Editing a minibinder against ribosome maturation factor RimM

The target is ribosome maturation factor RimM from an unclassified Ignavibacteriota bacterium.

Target sequence: MSEYILVGVIVKTKGYKGEMIVIDIPKAIESVSSDIDVKIGYSEQFARKFRLTQFKRYQKNGNLKLKEIDSDADANALREHGLFVLKTDVNRRKNTYIDHELAGCKVYNIQNNELLGEIVDIMELPANDVWVMRTETAEIPLPVIDDVIKSVDIEKKEIRIELMDGLMDLEM

Starting binder sequence: DELRRFLASRRGRVAFRGALQQIIQEEKDPEVAEEAERIFERLEASPSPREELERLVATPEGRSRLFRLAFRAAR

All structures and binding effects here are computed predictions that experiments would have to confirm.

What does Arg10Tyr/Gln21Glu/Pro47Ser/Leu56Arg do to the starting binder?

Result: Predicted affinity rises, and this variant becomes the best design so far. In binder helix 2, Tyr10 gives up arginine's salt bridge to target Glu80 but lies against that residue and target Val9, Val11 and Ile23, a greasy patch that plausibly suits a ring. Binder Arg13 and Arg17 now pair with Glu80, and binder Pro49 touches it. Glu21 keeps glutamine's contacts with target Tyr42 and Phe46, while positions 47 and 56 remain outside the interface. No edit can be credited alone.

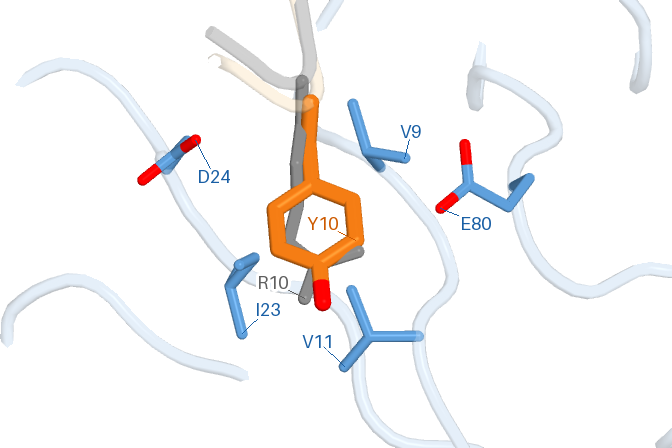
Arg10Tyr beside target Val9, Val11, Ile23 and Glu80, with the old side chain gray, the new one orange and target residues blue. Dashes in these pictures mark polar contacts in a single prediction; only those that persist from model to model count as bonds in the text.

What happens when Arg17Lys/Phe40Tyr is added?

Result: The variant comes out ahead in the prediction, and both edits are carried forward. Lys17 still leans on target Tyr42 but loses arginine's hydrogen bond to it and the salt bridge to target Glu80. Tyr40, in binder helix 3, meets Tyr42 as phenylalanine did, and binder Pro49 leaves Glu80. These contacts do not explain the gain.

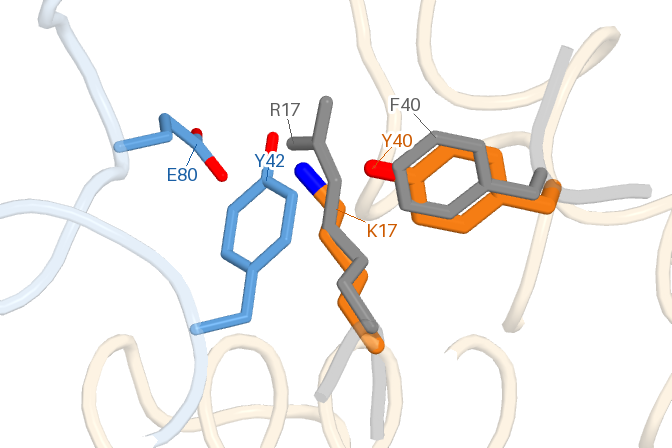
Arg17Lys/Phe40Tyr with target Tyr42 and Glu80.

How does Arg11Gln/Glu21Arg, in helix 2, compare with the best design so far?

Result: It is far less likely to bind, by the model, and is dropped. No reliable binding arrangement emerges. Binder Arg11 had hydrogen-bonded to the backbone of target Leu6 and Asp24 and rested against target Pro26, a job for which shorter, neutral glutamine may be poorly equipped. The charge reversal at 21, beside target Tyr42 and Phe46, could also contribute.

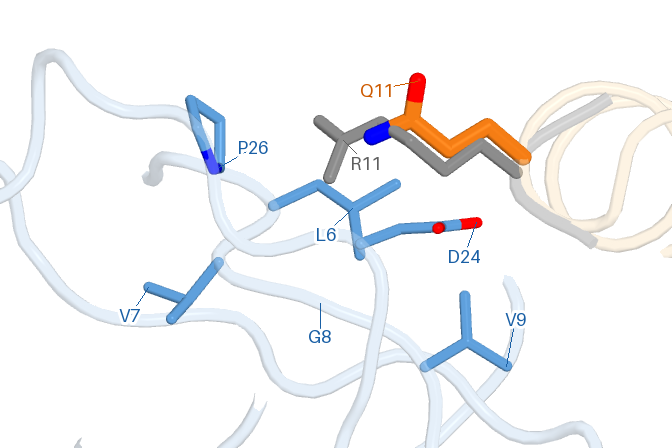
Arg11Gln near target Leu6, Asp24 and Pro26, with the variant laid onto the earlier design's pose.

What is the effect of Arg11Val/Glu44Asp, spanning helices 2 and 3?

Result: Predicted affinity falls steeply, so neither edit stays. The model cannot place this binder with confidence. Valine's side chain cannot donate the hydrogen bonds that Arg11 offered the target backbone. Binder Glu44 had hydrogen-bonded to target Tyr42, and aspartate, one carbon shorter, may not reach.

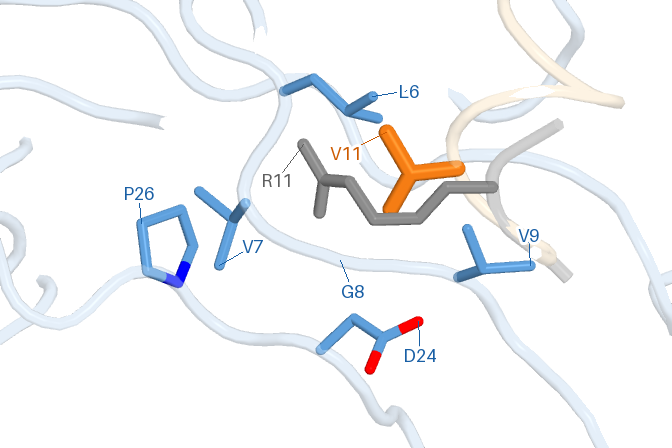
Arg11Val with target Leu6, Asp24 and Pro26.

How does the binder fare with Glu21Leu/Gln22Val/Tyr40Phe/Glu44Ala?

Result: The modelled interface deteriorates sharply, and the variant is set aside. Leu21 keeps target Phe46 but loses target Tyr42, and Ala44 gives up both the hydrogen bond and the contact with Tyr42. Phe40 still meets that ring, while Val22 only grazes target Gln45 and Phe46. Binder Arg11 gains a salt bridge to target Asp99, yet the thinner support around Tyr42 probably matters more.

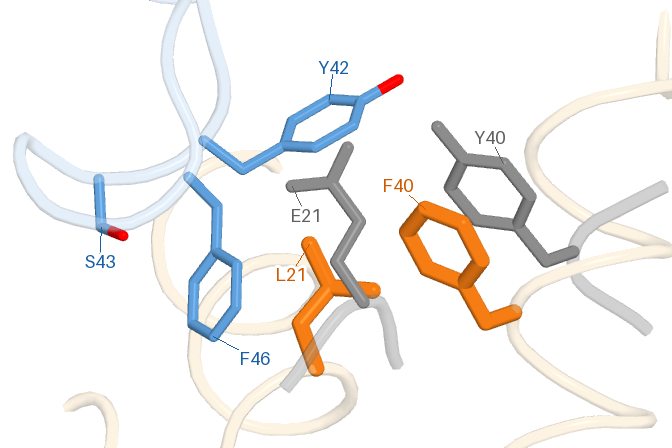
Glu21Leu and Tyr40Phe near target Tyr42, Ser43 and Phe46.

Where does Tyr10Phe/Glu21Ser leave the design?

Result: It comes out far behind in the prediction and is not kept. Its placement on the target is uncertain. Phenylalanine lacks the hydroxyl of Tyr10, whose site includes polar target Glu80, and serine is probably too short to span target Tyr42 and Phe46 as Glu21 did. Either change could be responsible.

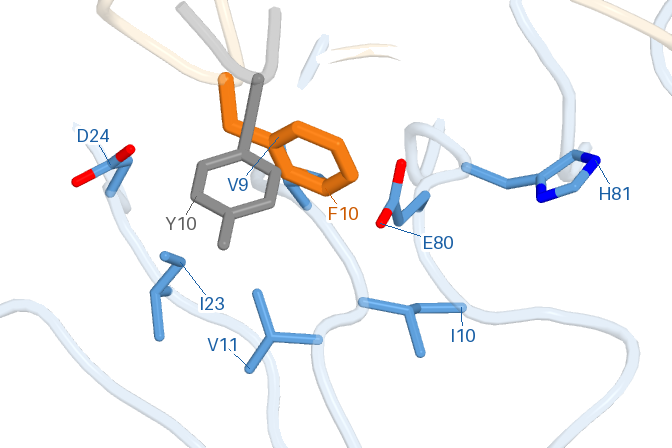
Tyr10Phe among target Val9, Val11, Ile23 and Glu80.

What follows from Arg11Lys/Arg13Lys/Lys17Arg/Glu21Ile, all in helix 2?

Result: A much weaker binder is expected, and the edits are discarded. There is no dependable complex to inspect. Lysine keeps the charge at 11 but lacks the broad guanidinium group that can bridge the backbone of target Leu6 and Asp24. That is only one candidate, since the variant also alters binder Arg13, at the fringe of target Glu80, and positions 17 and 21 against target Tyr42.

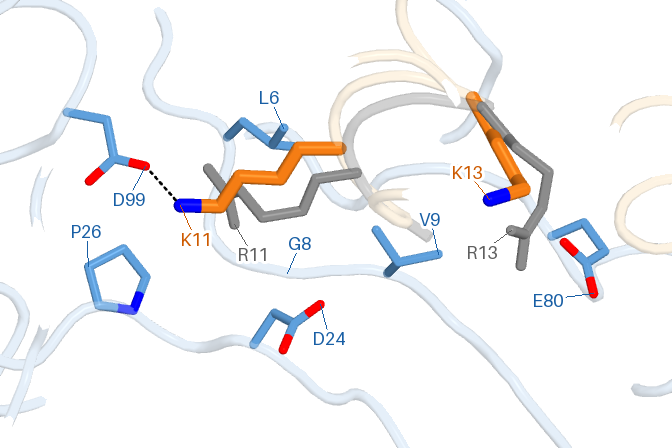
Arg11Lys and Arg13Lys with target Leu6, Asp24, Pro26 and Glu80.

What does the model make of Val14Leu/Ile23Glu?

Result: Binding becomes much less likely, by the model, and the best design so far stands. Binder Val14 had nestled against target Val9, Tyr42 and Gly82. The larger leucine loses Val9 and reaches target Leu6 and His81, while binder Arg11 loses its hydrogen bond to the Leu6 backbone. Binder position 23 makes no lasting contact either way, so crowding at 14 is the more evident suspect.

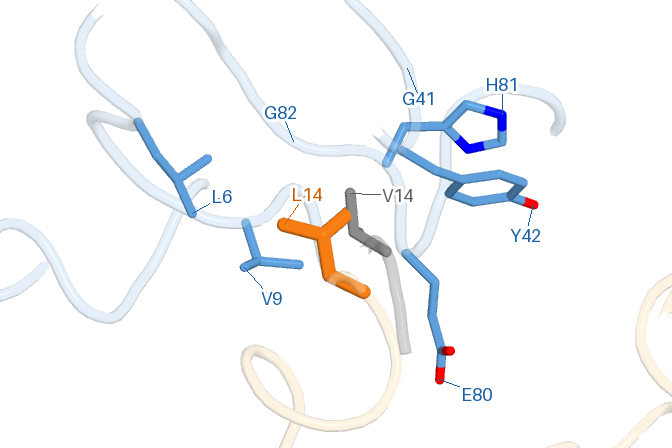
Val14Leu with target Leu6, Val9, Tyr42, His81 and Gly82.

And what about the combination Val14Leu/Glu44His?

Result: Predicted affinity drops a long way, and this pair is also rejected. Leu14 makes the same exchange of contacts, and binder Arg11 again loses its bond to target Leu6. His44 merely brushes target Tyr42, where glutamate had a hydrogen bond. The same disturbance in both Leu14 variants suggests that this site is sized for valine.

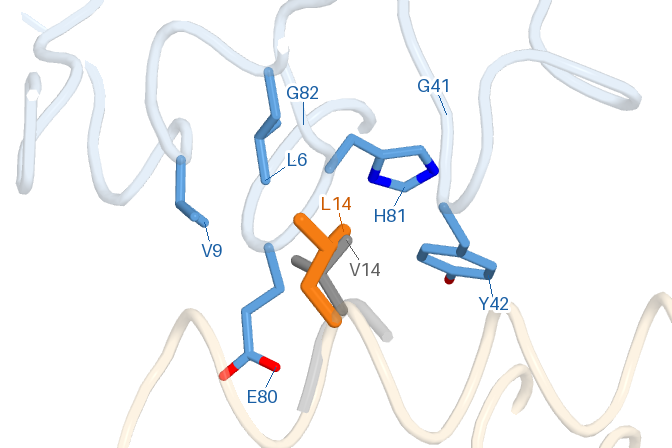
Val14Leu surrounded by target Leu6, Val9, Tyr42 and Gly82.

What happens if Tyr10Arg/Lys17Arg restores the starting residues at these positions?

Result: Predicted affinity is essentially unchanged, so the best design so far is retained. Arg10 covers target Val9, Val11 and Ile23 and regains its salt bridge to target Glu80, while Arg17 recovers its hydrogen bond to target Tyr42. Binder Arg5 also pairs with target Glu139, and binder Val14 touches target Leu6. Both arginines seem tolerated, although opposing effects could be cancelling.

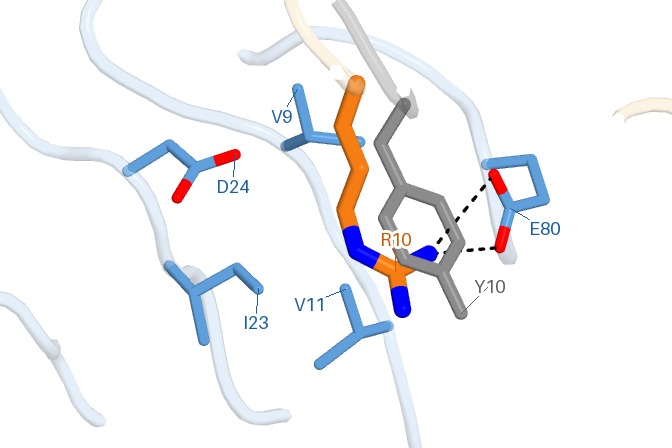
Tyr10Arg with target Val9, Val11, Ile23 and Glu80.

How does Tyr10Asp/Ala15Gly affect the design?

Result: The modelled interface deteriorates badly, and the edits are left behind. Asp10 loses target Val11 and Glu80 and sits close to target Asp24, where like charges probably repel. Gly15, which may loosen helix 2, skims target Pro126 and Ala127, whereas alanine had no regular partner. The binder shifts, bringing its Glu2 against target Met164 and its Phe71 against target Pro141.

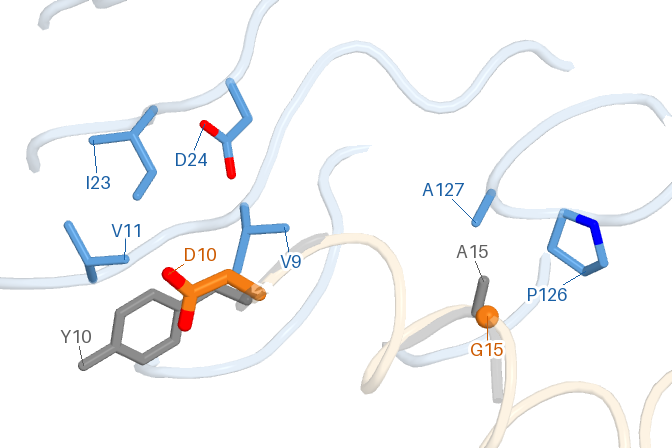
Tyr10Asp/Ala15Gly near target Val9, Ile23, Asp24, Pro126 and Ala127, with the old binder laid onto the new pose.

What does Gln22Asn/Pro49Arg, in helices 2 and 4, bring?

Result: The variant is expected to be a far weaker binder and is not adopted. Like glutamine, Asn22 only skirts target Phe46, now with target Ser43 and Gln45 too. Position 49 has no persistent contact before or after. Binder Tyr10 loses target Glu80 and binder Val14 gains target Leu6, but these small changes hardly explain so large a loss.

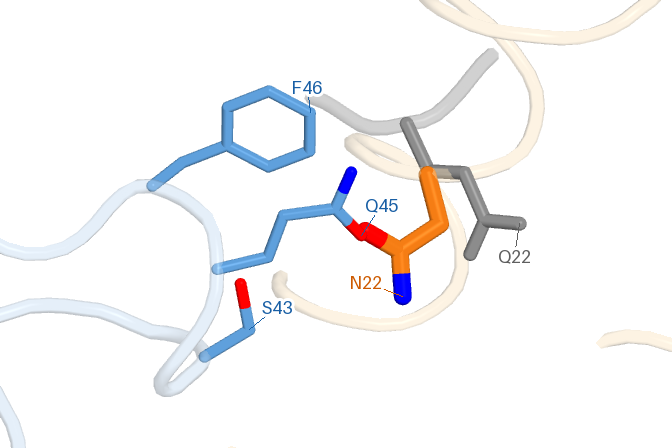
Gln22Asn beside target Ser43, Gln45 and Phe46.

How does Arg11Met/Glu44Asp turn out?

Result: It lands far behind in the prediction and is dropped. The model settles on no convincing arrangement. Methionine resembles arginine's long stem but cannot donate its hydrogen bonds to target Leu6 and Asp24. Because Glu44Asp again shortens a partner of target Tyr42, the two effects cannot be separated.

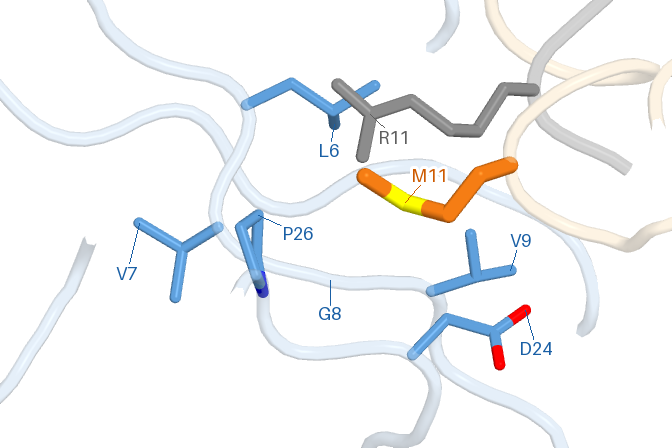
Arg11Met with target Leu6, Asp24 and Pro26.

What is the outcome of the neighbouring edits Lys17Leu/Gly18Phe?

Result: By the model, this design is much less likely to bind, and neither edit is kept. It has no well-defined position on the target. Binder Gly18 lay just within reach of target Tyr42 and Ser43, so a bulky ring there may clash. Leucine also replaces the long, flexible lysine that rested on Tyr42 with a branched, uncharged side chain.

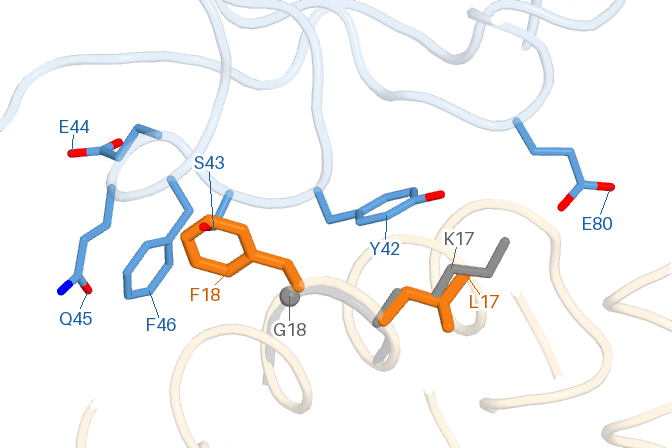
Lys17Leu/Gly18Phe near target Tyr42, Ser43 and Phe46, with the variant laid onto the earlier design's pose.

What comes of Lys17Asn/Glu26Asp?

Result: Predicted affinity falls heavily, leaving the best design so far in place. Asn17 still touches target Tyr42 but has no positive charge to offer the ring or nearby target Glu80. Asp26 loses glutamate's hydrogen bond to target Gln45, presumably for lack of reach. Binder Pro49 regains contact with Glu80 without rescuing the variant.

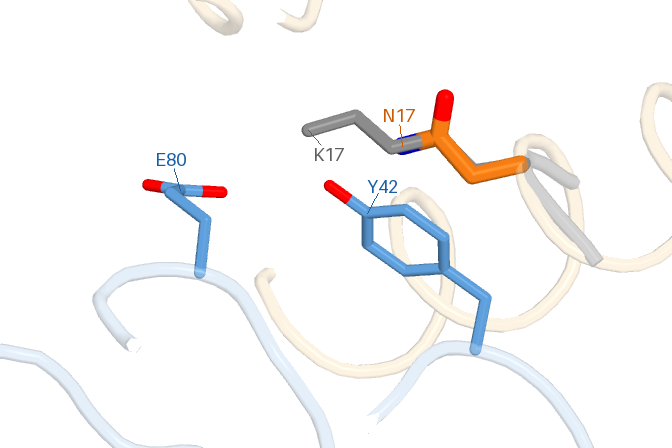
Lys17Asn with target Tyr42 and Glu80.

How does Tyr10Arg/Arg13Glu compare?

Result: The modelled interface is much worse, and the pair is rejected. Arg10 forms a salt bridge with target Glu80 but trades target Val11 for Asp24, and Glu13 loses arginine's light contact with Glu80. As the binder shifts, its Arg11 gains contacts with target Gly8 and Asp24 but loses the bond to target Leu6. Since Arg10 was tolerated earlier, the likelier culprit is a negative charge at 13 near Glu80.

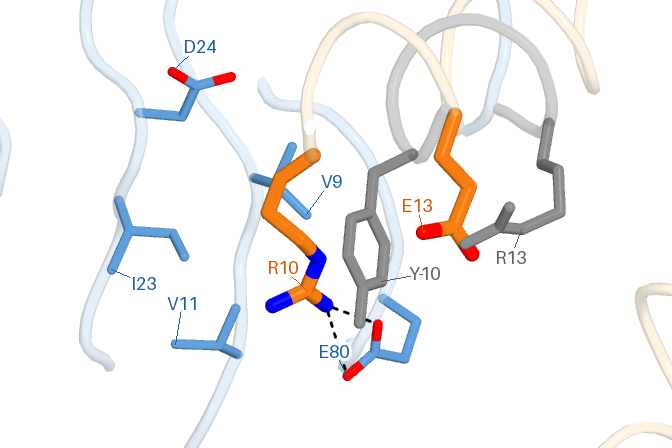
Tyr10Arg/Arg13Glu near target Val9, Ile23, Asp24 and Glu80.

What is predicted for Lys17Gln/Gln25Met/Glu26Gln/Glu44Ser?

Result: This is expected to be a much weaker binder, so it is set aside. Gln17 still meets target Tyr42, Met25 preserves the contact with target Phe46, and binder Pro49 picks up target Glu80. However, Gln26 no longer hydrogen-bonds to target Gln45, and Ser44 parts from Tyr42. Those lost bonds and the missing charge at 17 may all contribute.

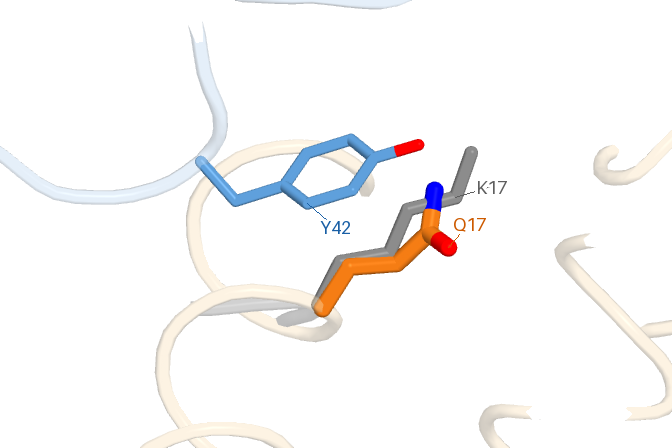
Lys17Gln beside target Tyr42, with the old binder laid onto the new pose.

What does Lys17Arg/Ala58Gly do?

Result: The variant comes out ahead in the prediction, and both edits are kept. Arg17 lies against target Tyr42 and adds a hydrogen bond that lysine lacked. Position 58, in binder helix 4, stays clear of the target. The restored bond is a plausible cause, though an indirect effect of Gly58 cannot be excluded.

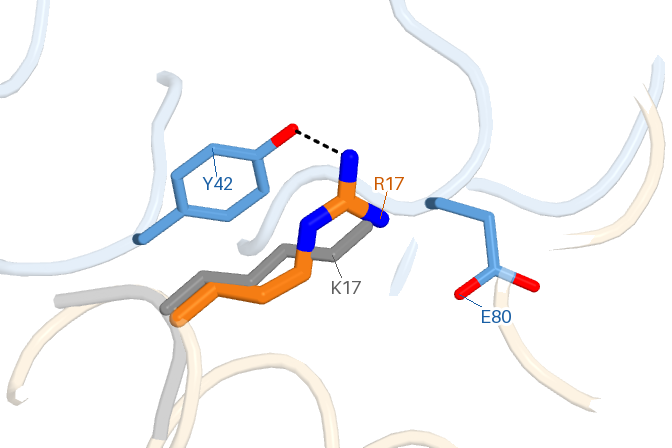
Lys17Arg with target Tyr42 and Glu80.

This last variant is the best overall and is predicted to bind far better than the start, with a confidently modelled interface. Its net changes are Arg10Tyr/Gln21Glu/Phe40Tyr/Pro47Ser/Leu56Arg/Ala58Gly.

Final binder sequence: DELRRFLASYRGRVAFRGALEQIIQEEKDPEVAEEAERIYERLEASSSPREELERRVGTPEGRSRLFRLAFRAAR

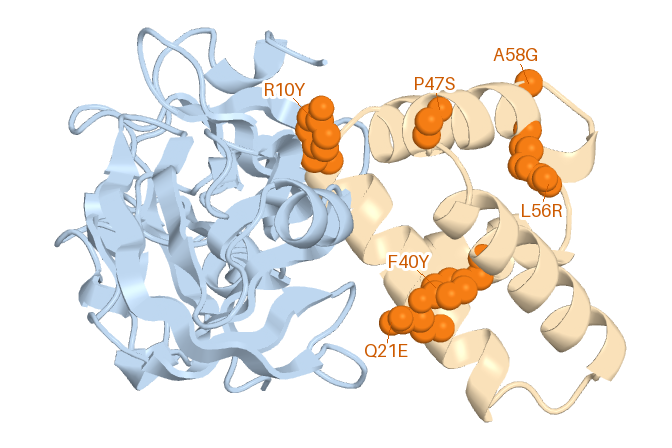
The final complex, with the target pale blue, the binder pale orange and side chains that differ from the start as orange spheres.

What does this target want from a binder? The predictions favor an interface carried by helix 2 and supported by helix 3, although edits always came in groups, so each preference is an inference. Binder position 11 appears to need arginine, which in the final model hydrogen-bonds to the backbone of target Leu6, Val7 and Asp24. Position 10 suits tyrosine, or alternatively arginine, across target Val9, Val11 and Ile23, while binder Arg13 pairs with target Glu80. Position 14 favors compact valine.

Target Tyr42 is best surrounded by a long, positive side chain at binder 17, glutamate at 21, tyrosine at 40 and a hydrogen-bonding glutamate at 44. Binder Gln25 and Glu26 extend the interface to target Phe46 and Gln45, respectively. The predictions argue against replacing Arg11, placing acids at 10 or 13, adding bulk at 14 or 18, removing the charge at 17, and shortening the glutamates at 26 and 44.